# Shaping a minibinder against a bacterial DUF488 protein

The target is a bacterial DUF488 domain-containing protein: MTDISLRRAYDPPLPQEGRRVLVDRLWPRGISRETLGADLWLKEIAPSDELRHWFGHDPEKWPEFRRRYGAELDANPGPLHELRALIRKGPVTLLYGARDTQHNNAVALRDYLAQ

The starting minibinder is: GYSYEPKILRLRLLSMEENKPNDELEFTFKDEEGEEYYGSVYKREYEDNLEVGETYEVPVIFYEDDDGEYDYELSLSKKEKKEFQKYQEEFRNR

Predicted complex (target, then binder):
Amino acid sequence: MTDISLRRAYDPPLPQEGRRVLVDRLWPRGISRETLGADLWLKEIAPSDELRHWFGHDPEKWPEFRRRYGAELDANPGPLHELRALIRKGPVTLLYGARDTQHNNAVALRDYLAQ
Amino acid sequence: GYSYEPKILRLRLLSMEENKPNDELEFTFKDEEGEEYYGSVYKREYEDNLEVGETYEVPVIFYEDDDGEYDYELSLSKKEKKEFQKYQEEFRNR
């Protein structure tokens, strides 16, 4: 029953997304609380400021970003346990702001959770 | 590719709500043009006594990617305000 979807914060919601969880540290500018429709802003699960700044959405840094973010998740059990509890209850959609739909923190988090 | 701009904004506090599952306070502010700004902070890291309806100078970091899309974060905790000062110094030295 584990169902994790990803959705850009700037895209309209889709049917059957379940719980919508914003997993960025940053709020997407220009989007109201009502429009985003996030059930939870779990910003403490996001990559550290240092890691996010270093990565800078650079696809060439993607393998190292995944490794370092995974290490941060290993050391951050509280928010991770909370997210896993939501996933056990039903479908969850991770919301993210990045334009690169293949190389972003939400993708890395989903892959981490699927291990 | 990734740029930032630290600013101090004058924002009126509209609401401060407890997010009990995360042990956080969630803040909604509004600027003079009506744009809303959202932030949150762990309750254990929150040291201010902000009052709803009052206006404050709030440190905000705006981020812009290559396509001009902007995200932001409010610096509400002591740690975040210290990080804001680092960004402010870096911005001045660019």
């Amino acid at each position: 029953m584990t169902d994790i979807s990803l959705r850009r914060a700037y895209d309209p919601p889709l049917p059957q997304e379940g719980r919508r969880v914003l997993v960025d540290r940053l709020w997407p500018r220009g989007i109201s609380r009502e429009t985003l429709g996030a059930d939870l802003w779990l910003k403490e699960i996001a990559p550290s400021d240092e890691l996010r700044h270093w990565f800078g959405h650079d696809p060439e840094k993607w393998p190292e970003f995944r490794r370092r973010y995974g290490a941060e998740l290993d050391a951050n059990p509280g928010p991770l346990h909370e997210l896993r509890a939501l996933i056990r209850k039903g479908p969850v959609t991770l919301l993210y702001g990045a334009r690169d739909t293949q190389h972003n923190n939400a993708v890395a988090l989903r892959d981490y959770l699927a291990q | 590719g990734y740029s930032y701009e630290p600013k101090i904004l004058r924002l009126r506090l509209l609401s401060m709500e407890e997010n009990k599952p995360n042990d956080e306070l969630e803040f909604t502010f509004k600027d003079e043009e009506g744009e809303e700004y959202y932030g949150s902070v762990y309750k254990r890291e929150y040291e201010d006594n902000l009052e709803v309806g009052e206006t404050y100078e709030v440190p905000v970091i705006f981020y812009e990617d290559d396509d001009g899309e902007y995200d932001y974060e409010l610096s509400l905790s002591k740690k975040e305000k210290k990080e804001f000062q680092k960004y402010q110094e870096e911005f001045r030295n660019r």

All structures and changes in binding described here are computed predictions that have not been tested by experiment.

## The binder's fifth strand

Round 1 makes D71Y, and predicted affinity rises sharply. The aspartate hydrogen-bonds to target Y10 but sits near the negative charge of target D24. Tyrosine instead rests against target L26, W27, P28 and G97 and hydrogen-bonds to the A98 backbone. Relieving repulsion and filling this largely nonpolar site probably both help. This variant becomes the parent, the design on which further mutations are made.

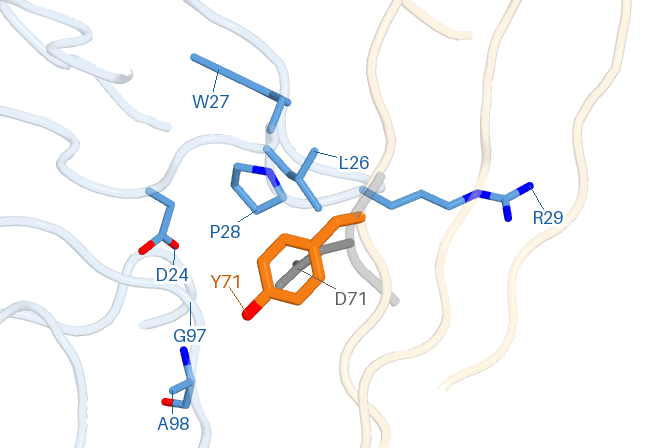
D71Y, with the old side chain gray, the new one orange, and target D24, L26, W27, P28, R29, G97 and A98 blue. Each close-up shows one of several predicted models, with close polar atoms joined by dashes; the description keeps to bonds found in a majority of the models.

Round 2 pairs G68D with E73V on the same strand, and predicted affinity falls steeply. Valine keeps the contact with target L26 but cannot replace the glutamate's salt bridge to R25, while binder position 68 loses a glancing contact with target R99. The missing bridge or the loss of glycine's flexibility could be responsible. The parent stays.

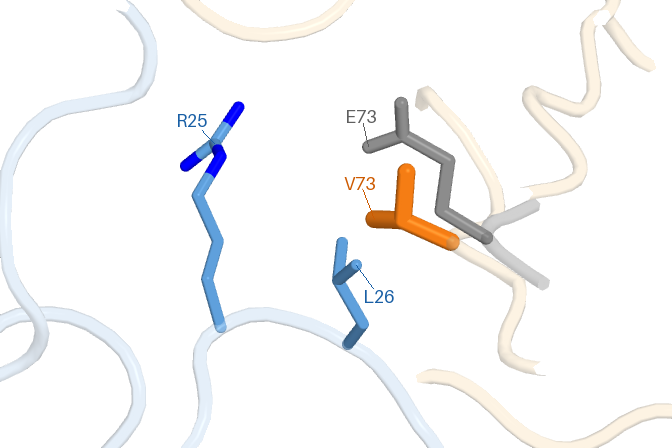
E73V beside target R25 and L26.

## The strands facing target R33

In round 3, E17Y brings a large fall in predicted affinity and is dropped. The glutamate, on the binder's first strand, forms a salt bridge with target R33, whereas tyrosine finds no lasting partner. Charge appears more useful here than aromatic surface.

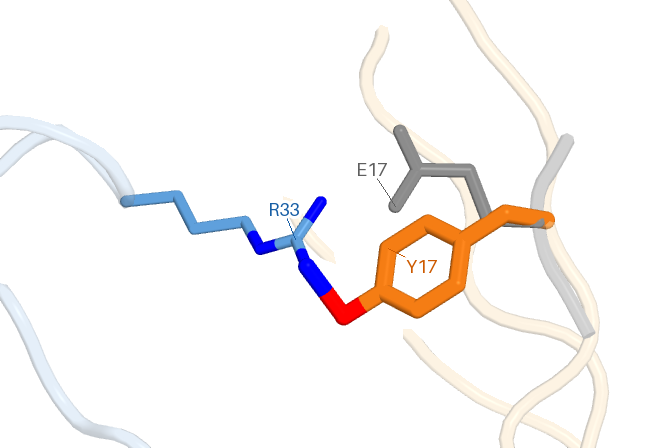
E17Y beside target R33.

Round 4 tries E26T on the second strand, and predicted affinity falls, so E26 stays. The glutamate only grazes target R33 in the parent, and threonine has no stable contact. Longer-range attraction to the arginine may be lost, although contacts also shift around binder Y38 and S40.

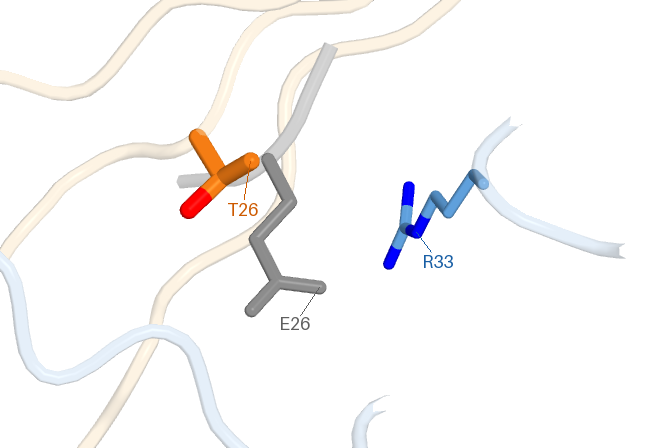
E26T near target R33.

With Y38W in round 5, predicted affinity falls sharply, and the parent is retained. This third-strand tyrosine lies against target W27, R33 and W41. Tryptophan may be too bulky for the space, but the variant cannot be placed reliably on the target, so its contacts offer no check on that idea.

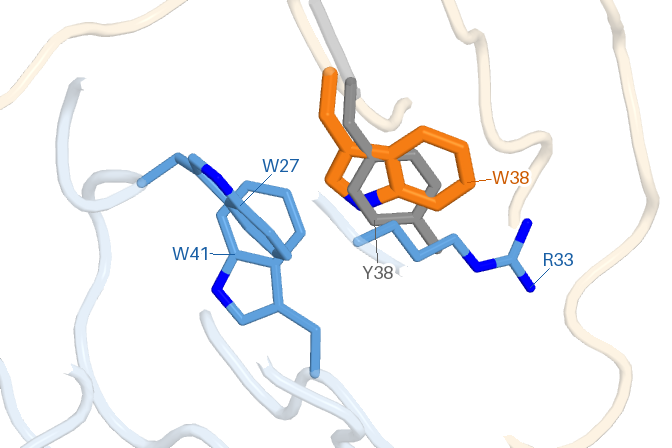
Y38W with target W27, R33 and W41.

## The fifth strand and its neighbors

Round 6 combines Y70K and E83R, and predicted affinity rises. Lysine preserves the tyrosine's backbone hydrogen bonds to target Y10 and R29, along with its packing against R29. On the binder's helix, arginine replaces an unengaged glutamate and forms a salt bridge with target D49, despite approaching the positive R25. That bridge is a plausible benefit, but neither mutation is tested alone. Both enter the parent.

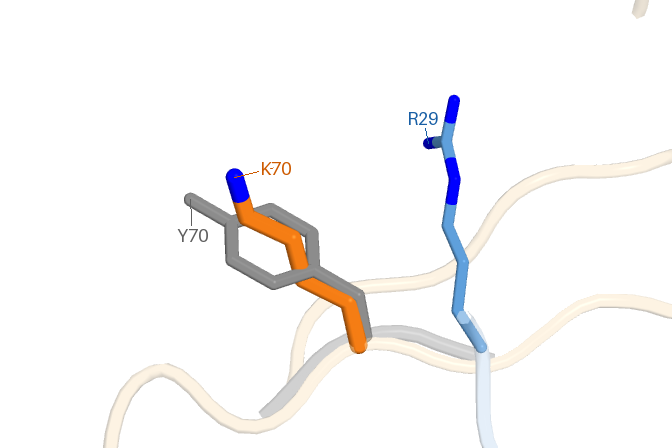
Y70K beside target R29.

Round 7 introduces E69Y, and predicted affinity falls. The glutamate forms salt bridges with target R8 and R99. Tyrosine trades these for packing against target Y10, P28, G97 and A98 and a hydrogen bond to D24. Meanwhile binder Y71 loses its hold on target W27, G97 and A98, suggesting that the rings compete for one site. E69 is kept.

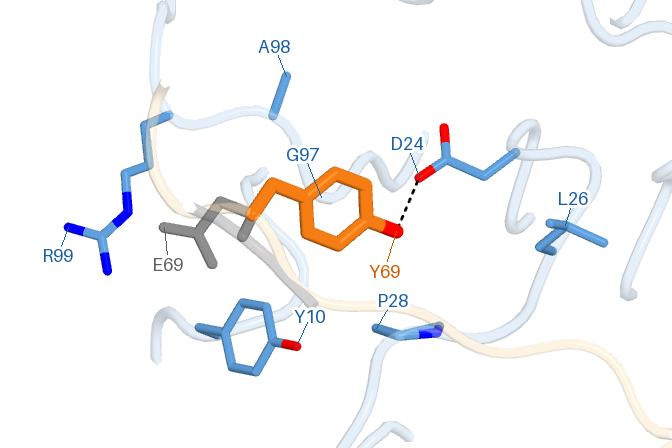
E69Y among target Y10, D24, L26, P28, G97, A98 and R99.

F62W and E69W come together in round 8, where predicted affinity falls steeply. On the fourth strand, either ring at position 62 touches target R29. Binder W69 lies against target R8, Y10 and R99 without the former salt bridges. This fits a preference for an acid at 69, though F62W may share the cost. Neither is kept.

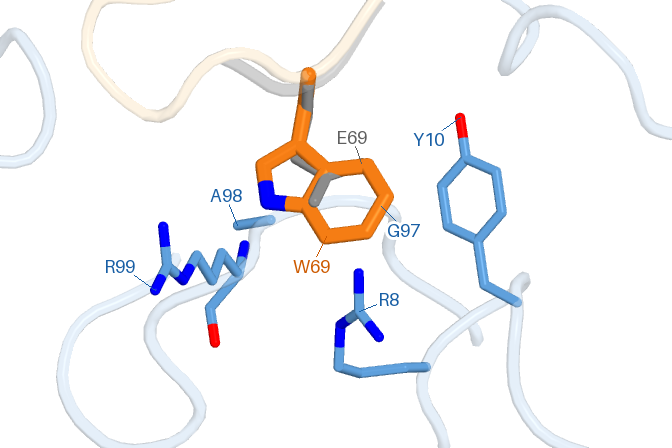
E69W with target R8, Y10, G97, A98 and R99.

## Around target W41

Round 9 makes S40A and D65L, and predicted affinity falls far below that of the parent, which stays. On the third strand, alanine retains packing against target W41 and a backbone hydrogen bond to K43, but lacks the hydroxyl that also bonds to K43. On the fourth, leucine touches target G56 and H57 but gives up the aspartate's hydrogen bond to H57. Either polar loss could matter.

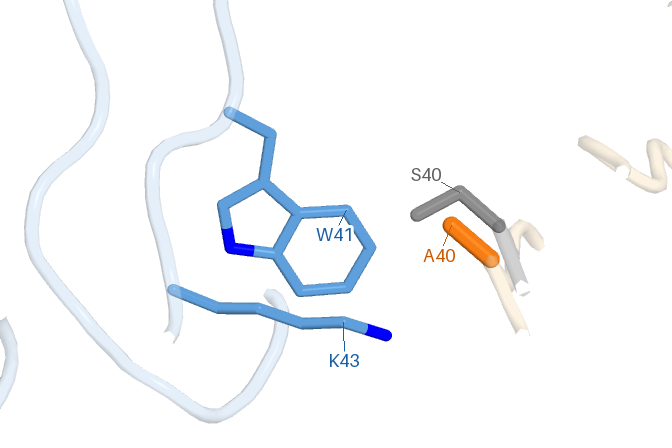
S40A beside target W41 and K43.

In round 10, P21L and Y38T together produce a rise in predicted affinity. Leucine reaches from a binder loop to target D39 and L40, where proline has no steady contact, and nearby binder N19 gains a hydrogen bond to the D39 backbone. Threonine still meets target W27, R33 and W41. The enlarged interface may explain the gain, but the pairing leaves the credit unresolved. Both mutations carry forward.

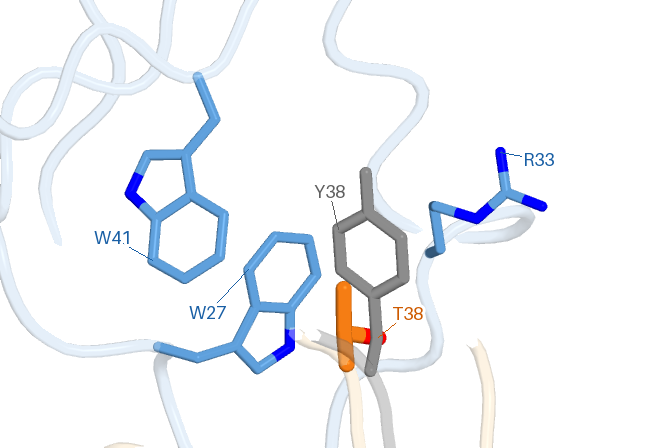
Y38T against target W27, R33 and W41.

## Along target R25, L26 and W27

Round 11 tests R83Q in the helix, and predicted affinity falls. In this parent the arginine rests against target R25 despite their like charges, while glutamine makes no lasting contact. Binder K79 also loses its salt bridge to target E44, and binder Y87 its hydrogen bond to target D49. R83 may therefore help seat the helix, and it is retained.

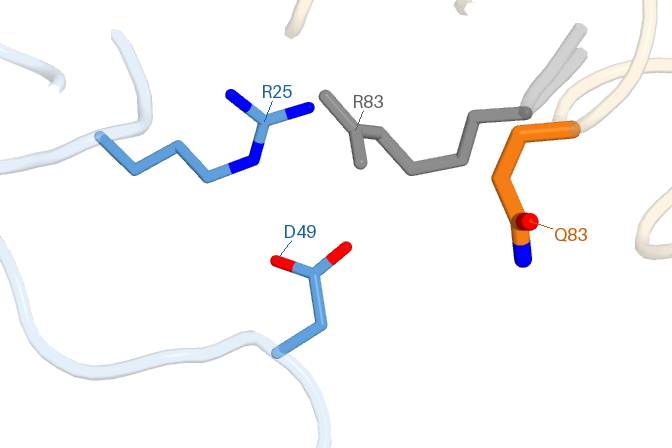
R83Q near target R25 and D49.

Y63L, in round 12, leaves predicted affinity about level. Both side chains reach from the fourth strand to target L26, so a nonpolar contact seems sufficient without a ring. The parent keeps Y63.

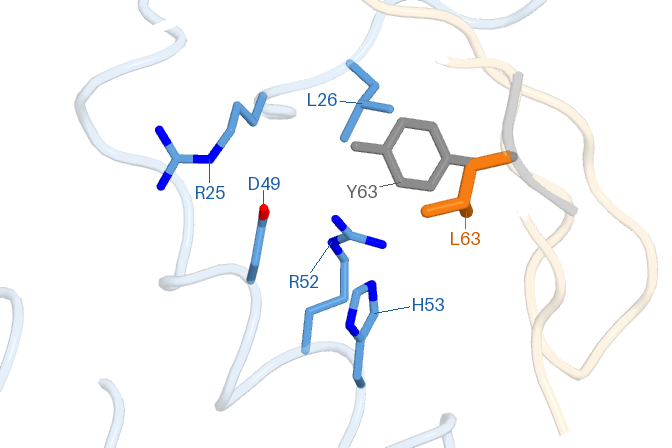
Y63L with target R25, L26, D49, R52 and H53.

Round 13 makes Y72F, and predicted affinity holds steady. The backbone hydrogen bond to target W27 survives, as does packing against W27 and R29, suggesting that the hydroxyl adds little at this fifth-strand position. The parent is unchanged.

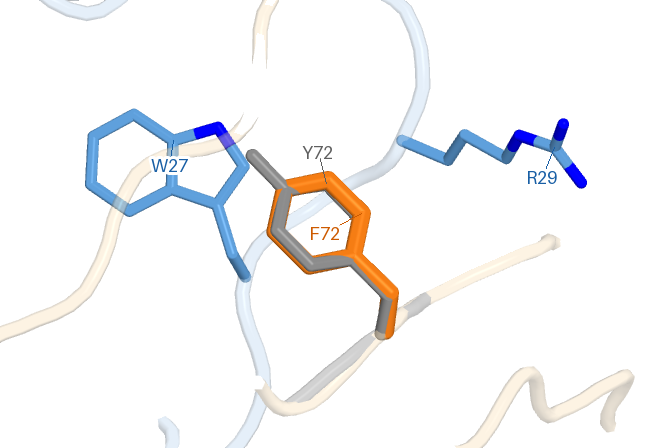
Y72F beside target W27 and R29.

After T38V in round 14, predicted affinity is much the same. Valine, similar in shape to threonine but nonpolar, keeps contact with target W27 and R33 while losing W41. Binder E36 gains contacts with target S32 and R33, which may compensate. T38 stays.

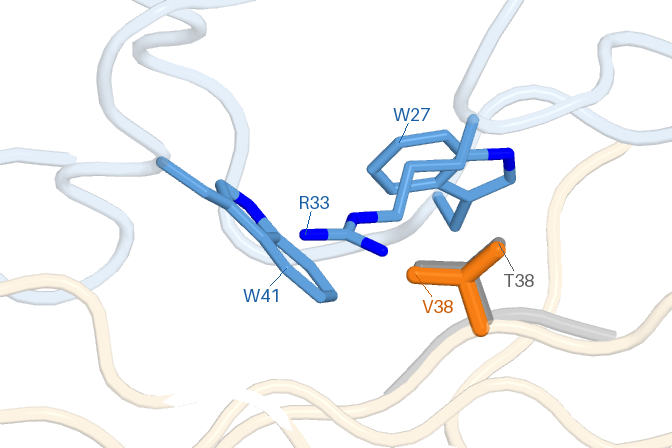
T38V with target W27, R33 and W41.

Round 15 pairs D65K with Y71F, and predicted affinity falls sharply. In the parent, binder D65 hydrogen-bonds to target H57, and the hydroxyl of binder Y71 to the target A98 backbone. The mutations reverse the former's charge and remove the latter's hydroxyl. No dependable bound arrangement emerges, so the contacts cannot show which matters more. Both are discarded.

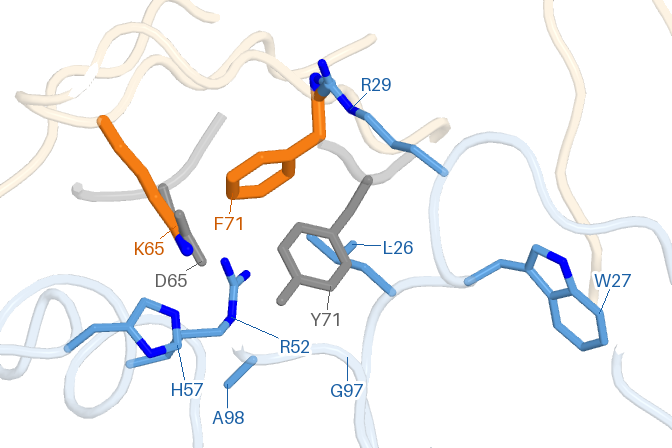
Y71F and D65K with target L26, W27, R29, R52, H57, G97 and A98.

Round 16 combines T38E and Y63M, with little change in predicted affinity. Binder E38 leaves target W41 but gains a salt bridge to R33 and a hydrogen bond to its backbone. Binder E17 loses its own bridge to that arginine, so one acid may simply replace another. Methionine only brushes target L26 and R52, where tyrosine rests against L26. Neither mutation is adopted.

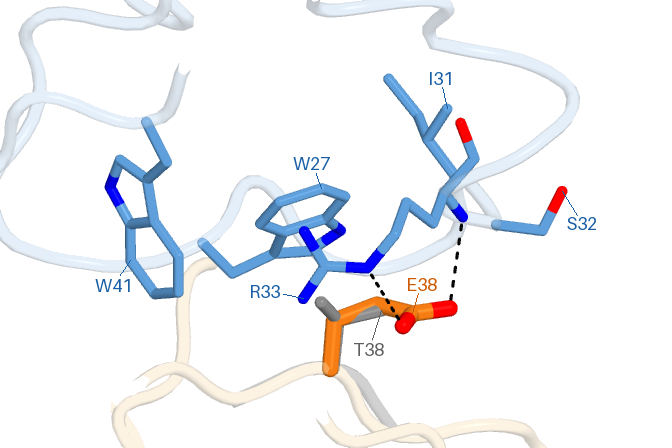
T38E among target W27, I31, S32, R33 and W41.

## The loop near target H57 and R99

With D67N in round 17, predicted affinity is essentially unchanged. Asparagine keeps both the backbone hydrogen bond and the packing with target R99, so the charge of this loop residue seems dispensable. The parent stays.

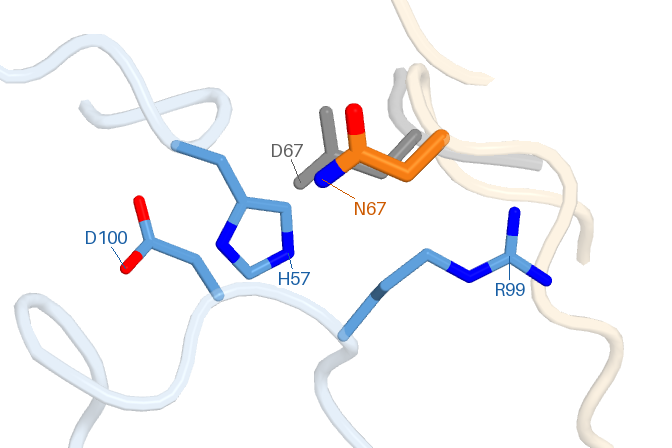
D67N near target H57, R99 and D100.

Round 18 tries D66S, and predicted affinity remains about the same. Serine turns a marginal contact with target G56 into a hydrogen bond to its backbone, perhaps worth no more than the bonds to water it replaces. D66 is retained.

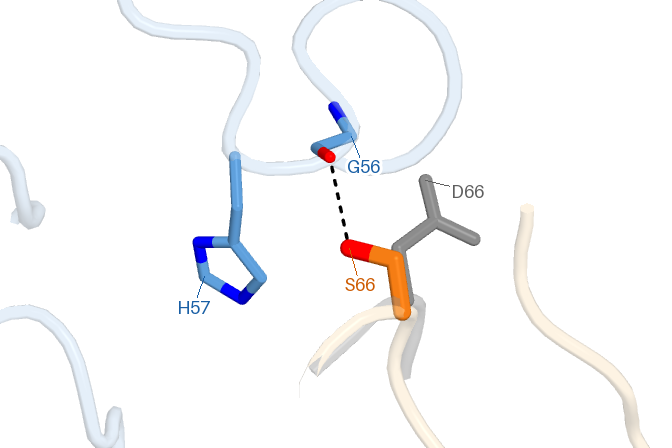
D66S beside target G56 and H57.

## The whole interface

The best design is the parent from round 10, carrying P21L, Y38T, Y70K, D71Y and E83R. Its predicted affinity is far above that of the start, and its interface is modeled with confidence.

Its sequence is: GYSYEPKILRLRLLSMEENKLNDELEFTFKDEEGEEYTGSVYKREYEDNLEVGETYEVPVIFYEDDDGEKYYELSLSKKEKKRFQKYQEEFRNR

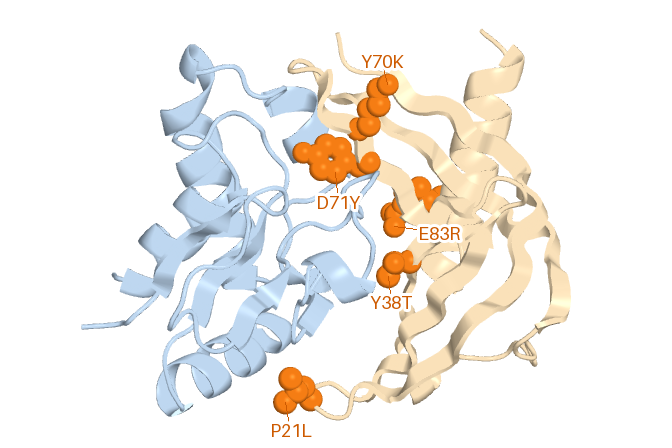
The final complex, with the target pale blue, the binder pale orange, and side chains that differ from the start as orange spheres.

The predictions favor a binder anchored by its fifth strand. Tyrosine at 71 fills the site formed by target L26, W27 and G97 and bonds to A98, while tyrosine or phenylalanine at 72 pairs its backbone with target W27. Around this core, binder glutamates meet target arginines: E17 and E26 face R33, E69 faces R8 and R99, and E73 faces R25.

Arginine is preferred to glutamine at binder position 83. L21, S40, D65 and E73 also look worth keeping, though their evidence comes from paired mutations. Position 38 accepts threonine or valine, 63 accepts tyrosine or leucine, and 66 and 67 tolerate small neutral polar replacements.

The models argue against tryptophan at binder position 38, an acid at 71 beside target D24, and trading the salt bridges at 17 or 69 for aromatic rings.